Interviewer: An arginine on one of the target's helices sits amid a cluster of binder side chains. The target is a DUF3718 domain-containing protein from Ferrimonas, and the binder is a 94-residue minibinder.

Target sequence: MKALLLGAIMALGCSTMAVAETRSIVAADDSMETRVCVQAATIPMRRFSKALRHNRLDYKIIGKHLRCNNEAVATFAARYNSDDRVANRLARYSNEEVRTKVKITELASLSGTLVISAN

Starting binder: SAEERRREIRELARELRREGVPEDIIEAGLYIVDGLRDATASSVANYREEAENIVSEELTAEEIASLSPEALRTLRRFMREINELIDEVERRLQ

Computed backbone of the complex, before any changes:
């Protein structure tokens, strides 16, 4: 009986905060490069800058060289990171034109899994 | 001297902490100072860019507006001393 009451209470709570049906993020492997790609898609600039420093990386090195899901990391960040400053700073060093997103409806998907791999 | 300048930077960092400047901003500056010990011509250019971006991009406008005039003055000195250290290291690498 307590399990049913807890289930009911959790169901009400879960209904109100139920599935943040945002996209799930899965790293394709455990490499540092893939980890940086995940961070470029998911964390705000201040935390991203700190993470780069902890890995002894900088925006120039990764902006010039790192690719994520077959895109330059700057374009990848522009597509997925809600903090535009990450992509903007990475773009300074990209050899490719960073596409200005007008609409990136992939991020508007409330479900599904984004698998991220450094390439 | 570079040693004296590094000491001054660490003292300014302590003052920044006391004045409420976010710790990760202070750490960003100290990271540059530490990295300059083993800098190459390529890495020193990267450190200069990183130093320029600490105030211009990592601090938010809201955070800047919340800092006291004293904190802003101390931060300006902190960044100036870091830039002087970068200049000194760059000259030695020529």
């Amino acid at each position: 009986m307590k399990a049913l009451l807890l289930g009911a209470i959790m169901a009400l709570g879960c209904s109100t905060m139920a599935v943040a049906e945002t996209r799930s993020i899965v790293a394709a492997d455990d490499s540092m490069e893939t980890r940086v790609c995940v961070q470029a898609a998911t964390i705000p600039m201040r935390r991203f800058s700190k993470a780069l420093r902890h890995n002894r990386l900088d925006y120039k090195i990764i902006g010039k060289h790192l690719r994520c899901n077959n895109e330059a990391v700057a374009t990848f960040a522009a597509r997925y990171n809600s903090d535009d400053r990450v992509a903007n700073r990475l773009a300074r060093y990209s050899n490719e034109e960073v596409r200005t997103k007008v609409k990136i409806t992939e991020l508007a998907s409330l479900s599904g899994t984004l698998v991220i791999s450094a390439n | 001297s570079a040693e004296e300048r590094r000491r001054e930077i660490r003292e300014l960092a302590r003052e920044l902490r006391r004045e409420g400047v976010p710790e990760d901003i202070i750490e960003a500056g100290l990271y540059i100072v530490d990295g300059l010990r083993d800098a190459t011509a390529s890495s020193v250019a990267n450190y200069r860019e990183e130093a320029e971006n600490i105030v211009s991009e990592e601090l938010t406008a809201e955070e800047i507006a919340s800092l006291s005039p004293e904190a802003l003055r101390t931060l300006r000195r902190f960044m100036r001393e870091i830039n002087e250290l970068i200049d000194e290291v760059e000259r030695r690498l020529q």

What surrounds that arginine?

Designer: Target Arg46 meets the binder's Asp24, Ile25, Glu58 and Glu63. The site is mostly helical and rich in positive charge, including Arg53, Lys60, Arg89 and Arg92. Nothing here is measured: the structures are computed, and every effect comes from comparing modelled interfaces. Each variant is judged against the baseline, the best design so far.

Interviewer: What does changing binder asparagine 46 to tyrosine do?

Designer: Predicted binding is much stronger, and this becomes the baseline. On helix 3, the asparagine touches and hydrogen-bonds to target Lys60. Tyrosine rests against the target's Asp58, Lys60 and Tyr93 and hydrogen-bonds to its Tyr59 backbone, so a broad ring with a polar tip seems to suit this patch. Binder Asp24, Ser42 and Glu58 also gain hydrogen bonds.

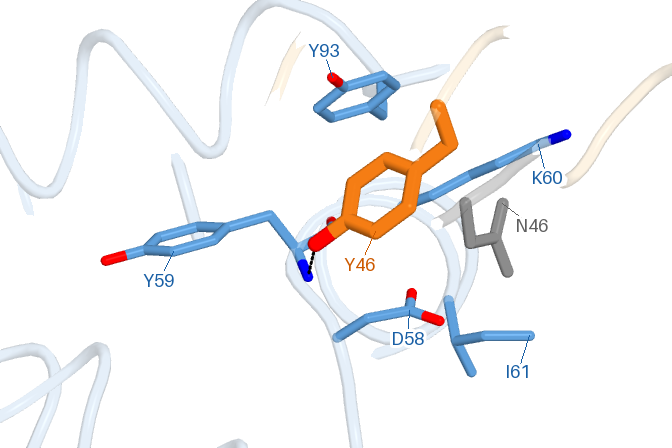
Asparagine 46 to tyrosine, with the old side chain gray, the new one orange, and target Asp58, Tyr59, Lys60 and Tyr93 blue. Throughout, dashed lines are the polar contacts of just the one model drawn; the discussion ignores those that don't recur across predictions.

Interviewer: And binder glutamate 58 to isoleucine?

Designer: Computed binding goes down. This helix 3 glutamate forms a salt bridge with target Arg89, a hydrogen bond to Ser49 and a backbone hydrogen bond with Arg46. Isoleucine merely leans on Arg46, which probably cannot replace those polar links. Binder Asp24, Ile25 and Glu57 lose contacts too.

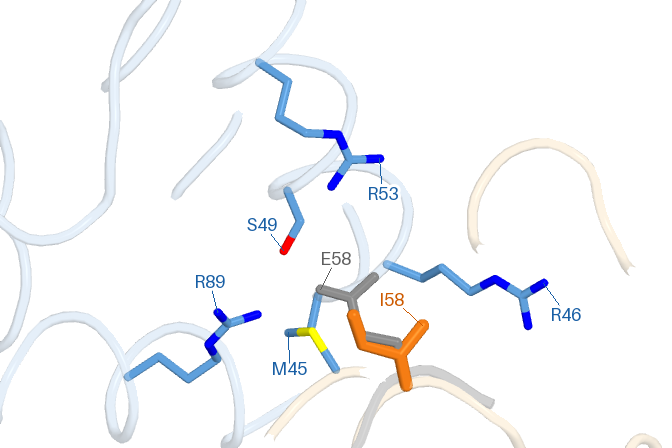
Glutamate 58 to isoleucine, near target Arg46, Ser49 and Arg89.

Interviewer: What about binder glutamate 50 to lysine?

Designer: It is computed to be highly unfavorable. The glutamate, on helix 3, pairs with target Arg89, whereas the lysine variant has no reliable docked position. Setting one positive charge against another is the likely cause.

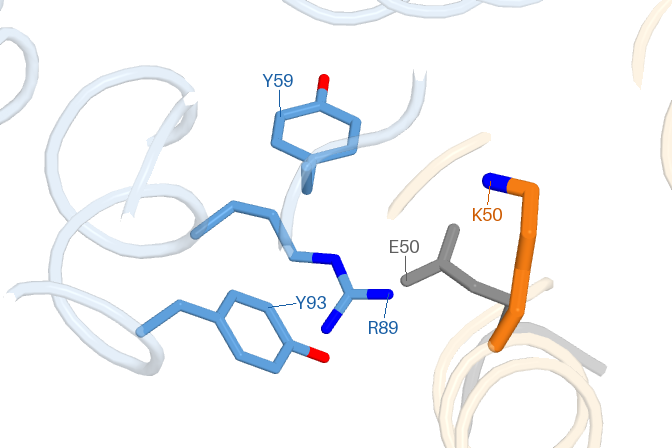
Glutamate 50 to lysine, with target Tyr59, Arg89 and Tyr93.

Interviewer: How does binder aspartate 24 to lysine fare?

Designer: It is expected to reduce affinity sharply. From helix 2, the aspartate lies against target Arg46, forms a salt bridge with it, and has a backbone hydrogen bond with Arg53. With lysine, the binder's placement becomes uncertain, plausibly because these arginines repel it.

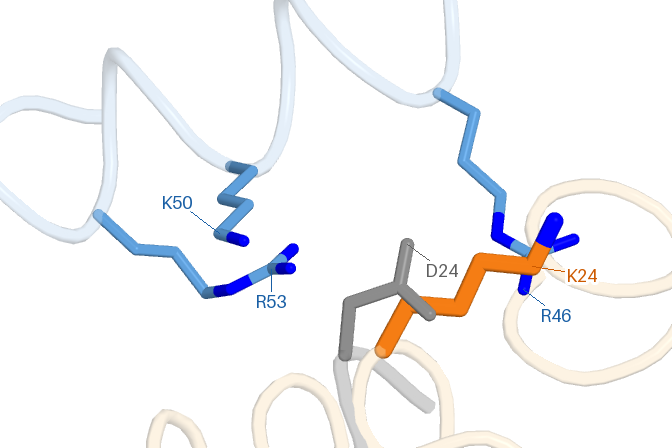
Aspartate 24 to lysine, overlaid on the baseline pose by target Arg46, Lys50 and Arg53.

Interviewer: Binder leucine 59 to phenylalanine?

Designer: Predicted binding is far weaker. Either side chain at this loop position only grazes target Arg46, though binder Asp24 loses its hydrogen bond with target Arg53. The contacts don't explain so large a drop.

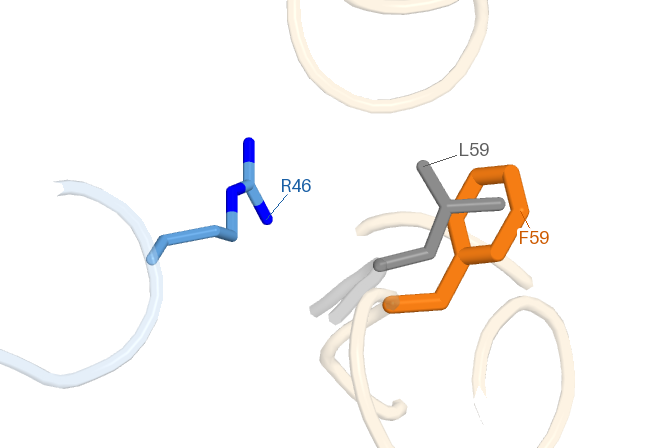
Leucine 59 to phenylalanine, beside target Arg46.

Interviewer: What happens with binder glutamate 58 to arginine?

Designer: Computed binding falls steeply. The glutamate's links to target Arg46, Ser49 and Arg89 give way to a complex that cannot be modelled with confidence. Presumably a positive side chain fits poorly between those arginines.

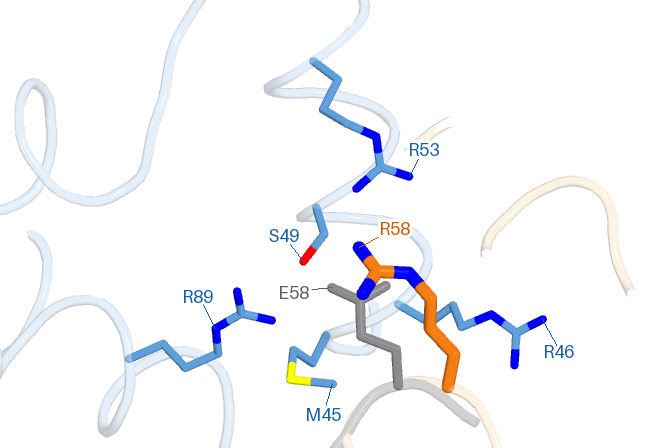
Glutamate 58 to arginine, superposed on the baseline pose near target Arg46, Ser49 and Arg89.

Interviewer: And its neighbor, binder glutamate 57 to lysine?

Designer: That substitution is computed to be very unfavorable. This helix 3 glutamate bridges target Arg89 and Arg92. Lysine would turn attraction into repulsion, which may be why no dependable binding arrangement emerges.

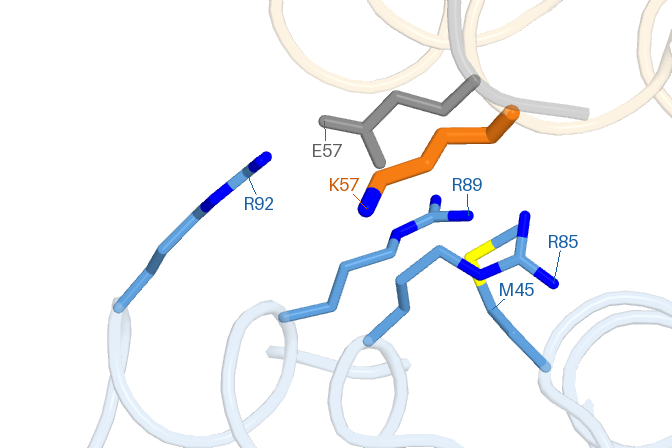
Glutamate 57 to lysine, placed on the baseline pose with target Arg85, Arg89 and Arg92.

Interviewer: What follows from binder tyrosine 31 to lysine?

Designer: Predicted binding is much weaker. The tyrosine, on helix 2, lies along target Arg53 and hydrogen-bonds to the backbone of Leu57 in a target loop. Lysine still touches Arg53, but loses that bond and brings like charges together, and both probably hurt. Binder Glu57 also lets go of target Arg89.

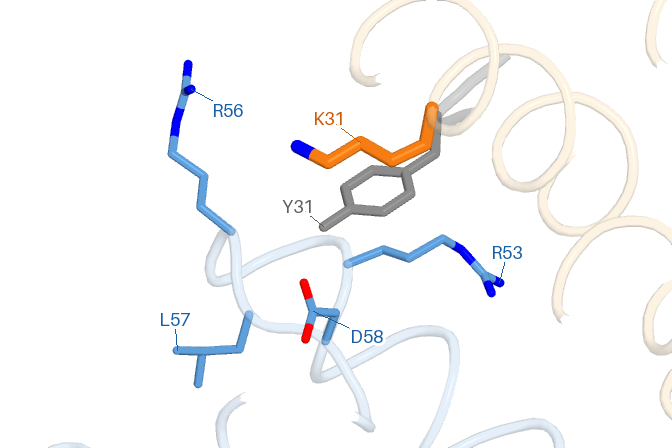
Tyrosine 31 to lysine, near target Arg53 and Leu57.

Interviewer: How about binder tyrosine 46 to leucine?

Designer: It is expected to reduce affinity greatly. Leucine retains contact with target Asp58, but not the packing against Lys60 and Tyr93 or the bond to the Tyr59 backbone. Binder Asp24 and Glu58 also shed hydrogen bonds. Being hydrophobic is apparently insufficient without tyrosine's reach and hydroxyl.

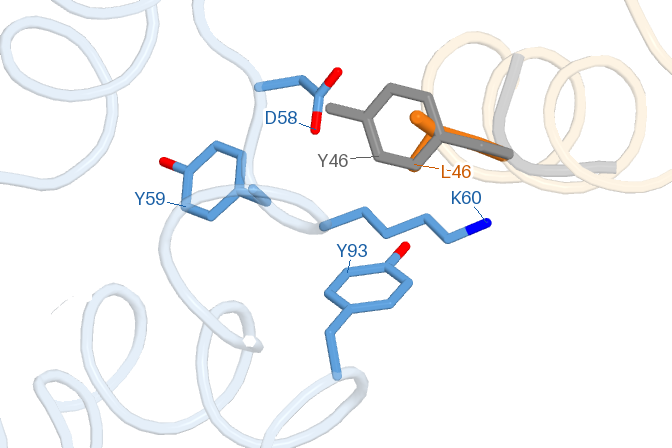
Tyrosine 46 to leucine, among target Asp58, Tyr59, Lys60 and Tyr93.

Interviewer: Binder glutamate 63 to aspartate?

Designer: Computed binding goes down. Both acids form a salt bridge from helix 4 to target Arg46, but binder Asp24 loses its hydrogen bond with target Arg53. Perhaps the shorter side chain shifts the binder slightly to keep its partner.

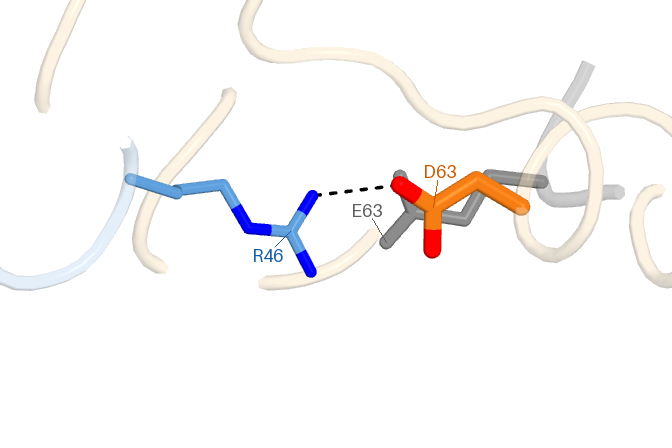
Glutamate 63 to aspartate, facing target Arg46.

Interviewer: What does binder asparagine 53 to leucine bring?

Designer: Predicted binding is stronger, so leucine joins Tyr46 in the baseline. In the preceding baseline, this helix 3 asparagine touches only target Arg89, while leucine nestles against both Arg89 and Arg92. Arginine's hydrocarbon stem offers a nonpolar surface, which leucine probably exploits. Binder Ser42 gains a backbone hydrogen bond with target Lys60, and binder Glu50 a hydrogen bond to target Tyr93, although Glu57 loses its salt bridge to Arg89.

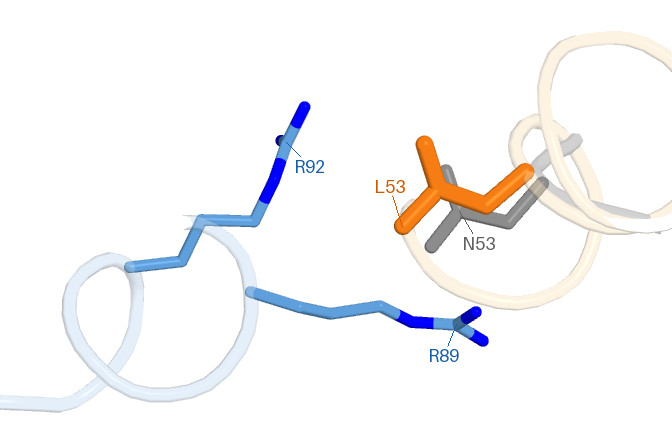
Asparagine 53 to leucine, with target Arg89 and Arg92.

Interviewer: And binder isoleucine 25 to threonine?

Designer: It is computed to be strongly unfavorable. Isoleucine, on helix 2, presses against target Arg46, but the smaller, more polar threonine makes no lasting contact. Binder Asp24 trades its bonds with target Arg46 and Arg53 for a salt bridge to Lys50, and binder Glu57 releases target Arg92. The isoleucine may hold this region in register.

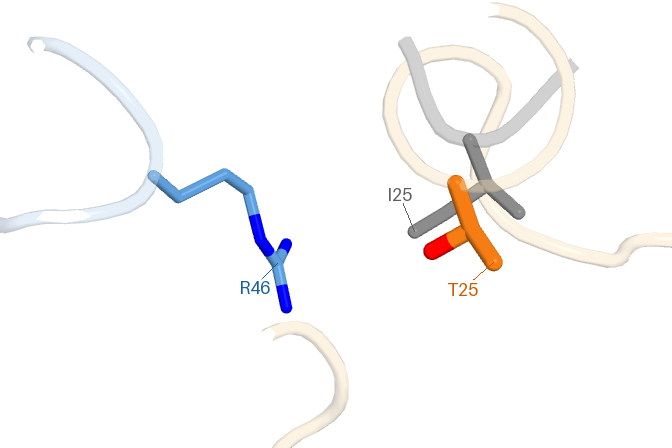
Isoleucine 25 to threonine, next to target Arg46.

Interviewer: What about binder tyrosine 31 to tryptophan?

Designer: It is expected to reduce affinity. Tryptophan preserves the packing on target Arg53 and adds contact with Asp58, but forfeits the hydrogen bond to the Leu57 backbone. A bigger ring seems not to make up for the missing hydroxyl.

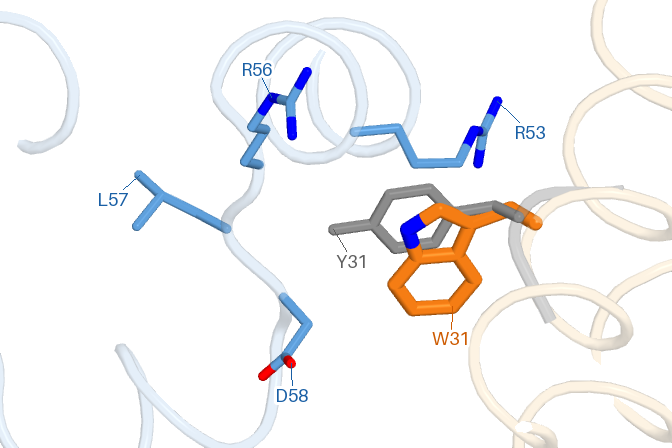
Tyrosine 31 to tryptophan, by target Arg53, Leu57 and Asp58.

Interviewer: And binder tyrosine 31 to aspartate?

Designer: Computed binding drops a long way. Aspartate touches target Arg53 and forms a salt bridge with it, yet the Leu57 bond disappears, as do hydrogen bonds from binder Ser42 and Glu58. Taken with lysine and tryptophan, this suggests that the ring and hydroxyl together matter more than charge.

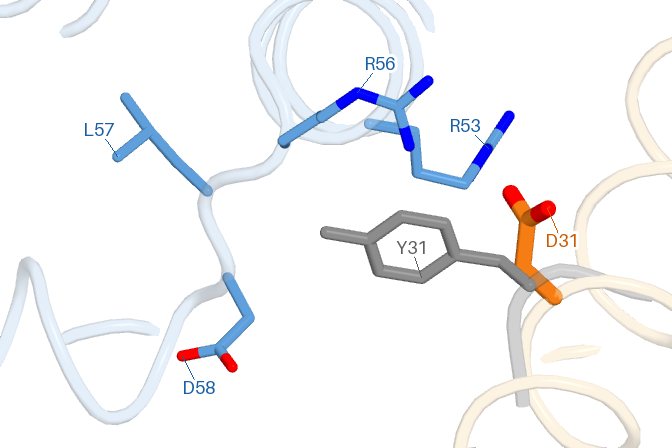
Tyrosine 31 to aspartate, alongside target Arg53 and Leu57.

Interviewer: How does binder glutamate 50 to lysine behave now that Leu53 is present?

Designer: Predicted binding is again far weaker. The glutamate now engages target Tyr93 as well as Arg89, and with lysine the binder finds no convincing placement. Leucine's added packing apparently cannot offset the reversed charge.

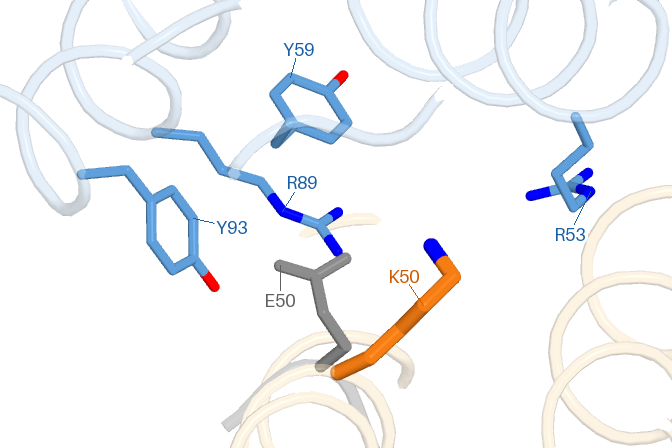
Glutamate 50 to lysine, with target Arg53, Tyr59, Arg89 and Tyr93.

Interviewer: Binder tyrosine 46 to aspartate?

Designer: That is computed to be very unfavorable. Aspartate touches target Lys60 and makes a salt bridge with it, but abandons Asp58, Tyr93 and the Tyr59 backbone. Binder Ser42 also loses its backbone bond with Lys60. Like asparagine and leucine, aspartate probably covers too little of this patch.

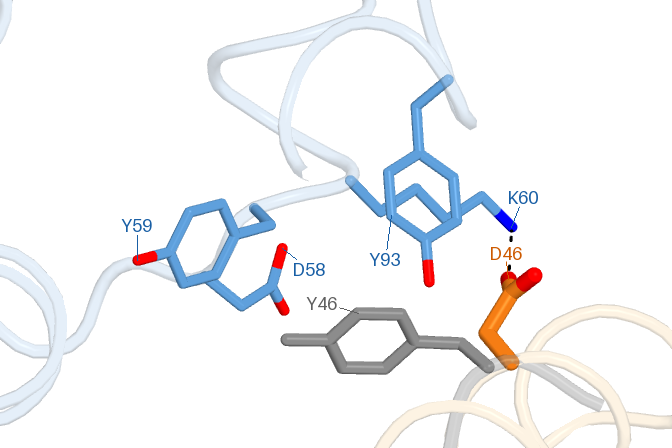
Tyrosine 46 to aspartate, near target Asp58, Tyr59, Lys60 and Tyr93.

Interviewer: What comes of binder glutamate 49 to asparagine?

Designer: Predicted binding is essentially unchanged, and the baseline keeps glutamate. On helix 3, glutamate rests on target Tyr93 and hydrogen-bonds to it, while asparagine hydrogen-bonds to both Tyr93 and Arg92. The exchange looks even, so negative charge seems dispensable here.

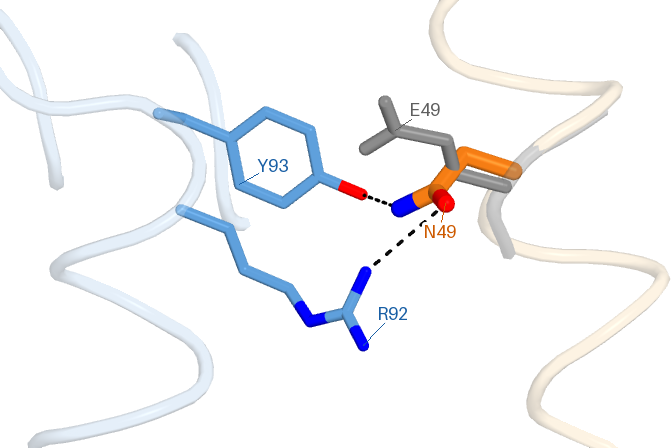
Glutamate 49 to asparagine, beside target Arg92 and Tyr93.

Interviewer: And binder glutamate 58 to glutamine?

Designer: It is expected to reduce affinity substantially. Glutamine keeps the backbone bond with target Arg46, but loses the packing there, the Ser49 hydrogen bond and the Arg89 salt bridge. Binder Ser42, Glu50 and Leu53 also give up contacts. Since the two side chains are so similar in shape, the missing charge is the likely reason.

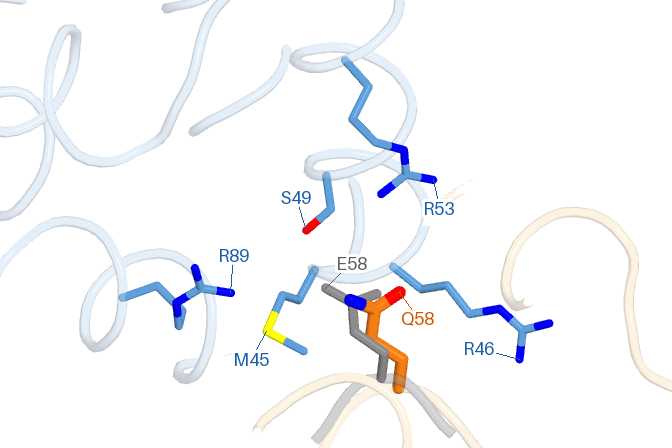
Glutamate 58 to glutamine, among target Arg46, Ser49 and Arg89.

Interviewer: What about binder glutamate 58 to glycine?

Designer: Computed binding goes down markedly. Without a side chain, only the backbone bond with target Arg46 survives, and binder Asp24, Ile25 and Ser42 lose contacts as well. Glycine may loosen the helix, but the loss shared by every substitution here is the acidic group that links target Ser49 and Arg89.

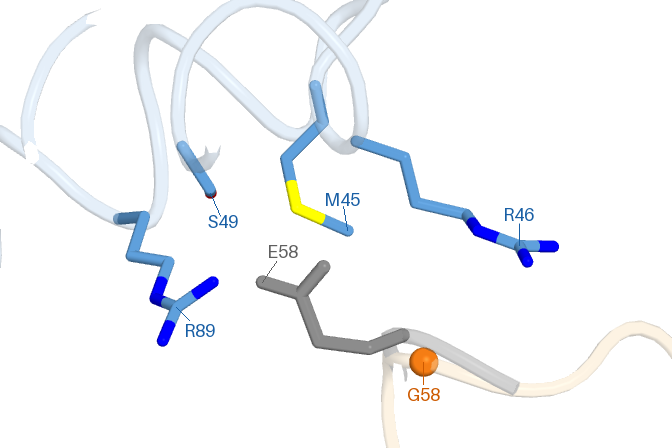
Glutamate 58 to glycine, with target Arg46, Ser49 and Arg89.

Interviewer: Which design is best overall?

Designer: The one carrying asparagine 46 to tyrosine and asparagine 53 to leucine. Its predicted binding is far stronger than the starting design's, and its interface is modelled with confidence.

Final binder: SAEERRREIRELARELRREGVPEDIIEAGLYIVDGLRDATASSVAYYREEAELIVSEELTAEEIASLSPEALRTLRRFMREINELIDEVERRLQ

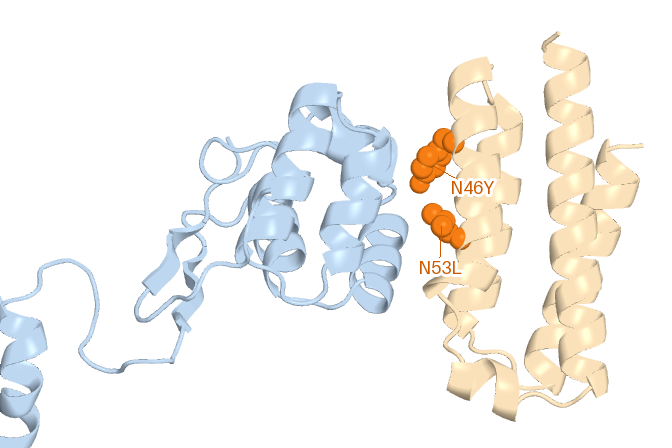
The final complex, with the target pale blue, the binder pale orange, and the substituted Tyr46 and Leu53 side chains as orange spheres.

Interviewer: So what does this target want from a binder?

Designer: The predictions favor acids facing its arginines: binder Asp24 and Glu63 at target Arg46, Glu50 and Glu58 at target Arg89, and Glu57 at target Arg92. They favor tyrosines at binder positions 31 and 46, where the ring can pack and the hydroxyl can reach the target's backbone. They also favor nonpolar side chains along arginines, with binder Ile25 on target Arg46 and binder Leu53 on target Arg89 and Arg92. Binder position 49 tolerates neutral asparagine.

They argue against positive charge at binder positions 24, 31, 50, 57 and 58, and against removing the charge of Glu58, shortening Glu63 or enlarging Leu59 to phenylalanine. Even on this positively charged surface, they disfavor trading either tyrosine for a salt bridge.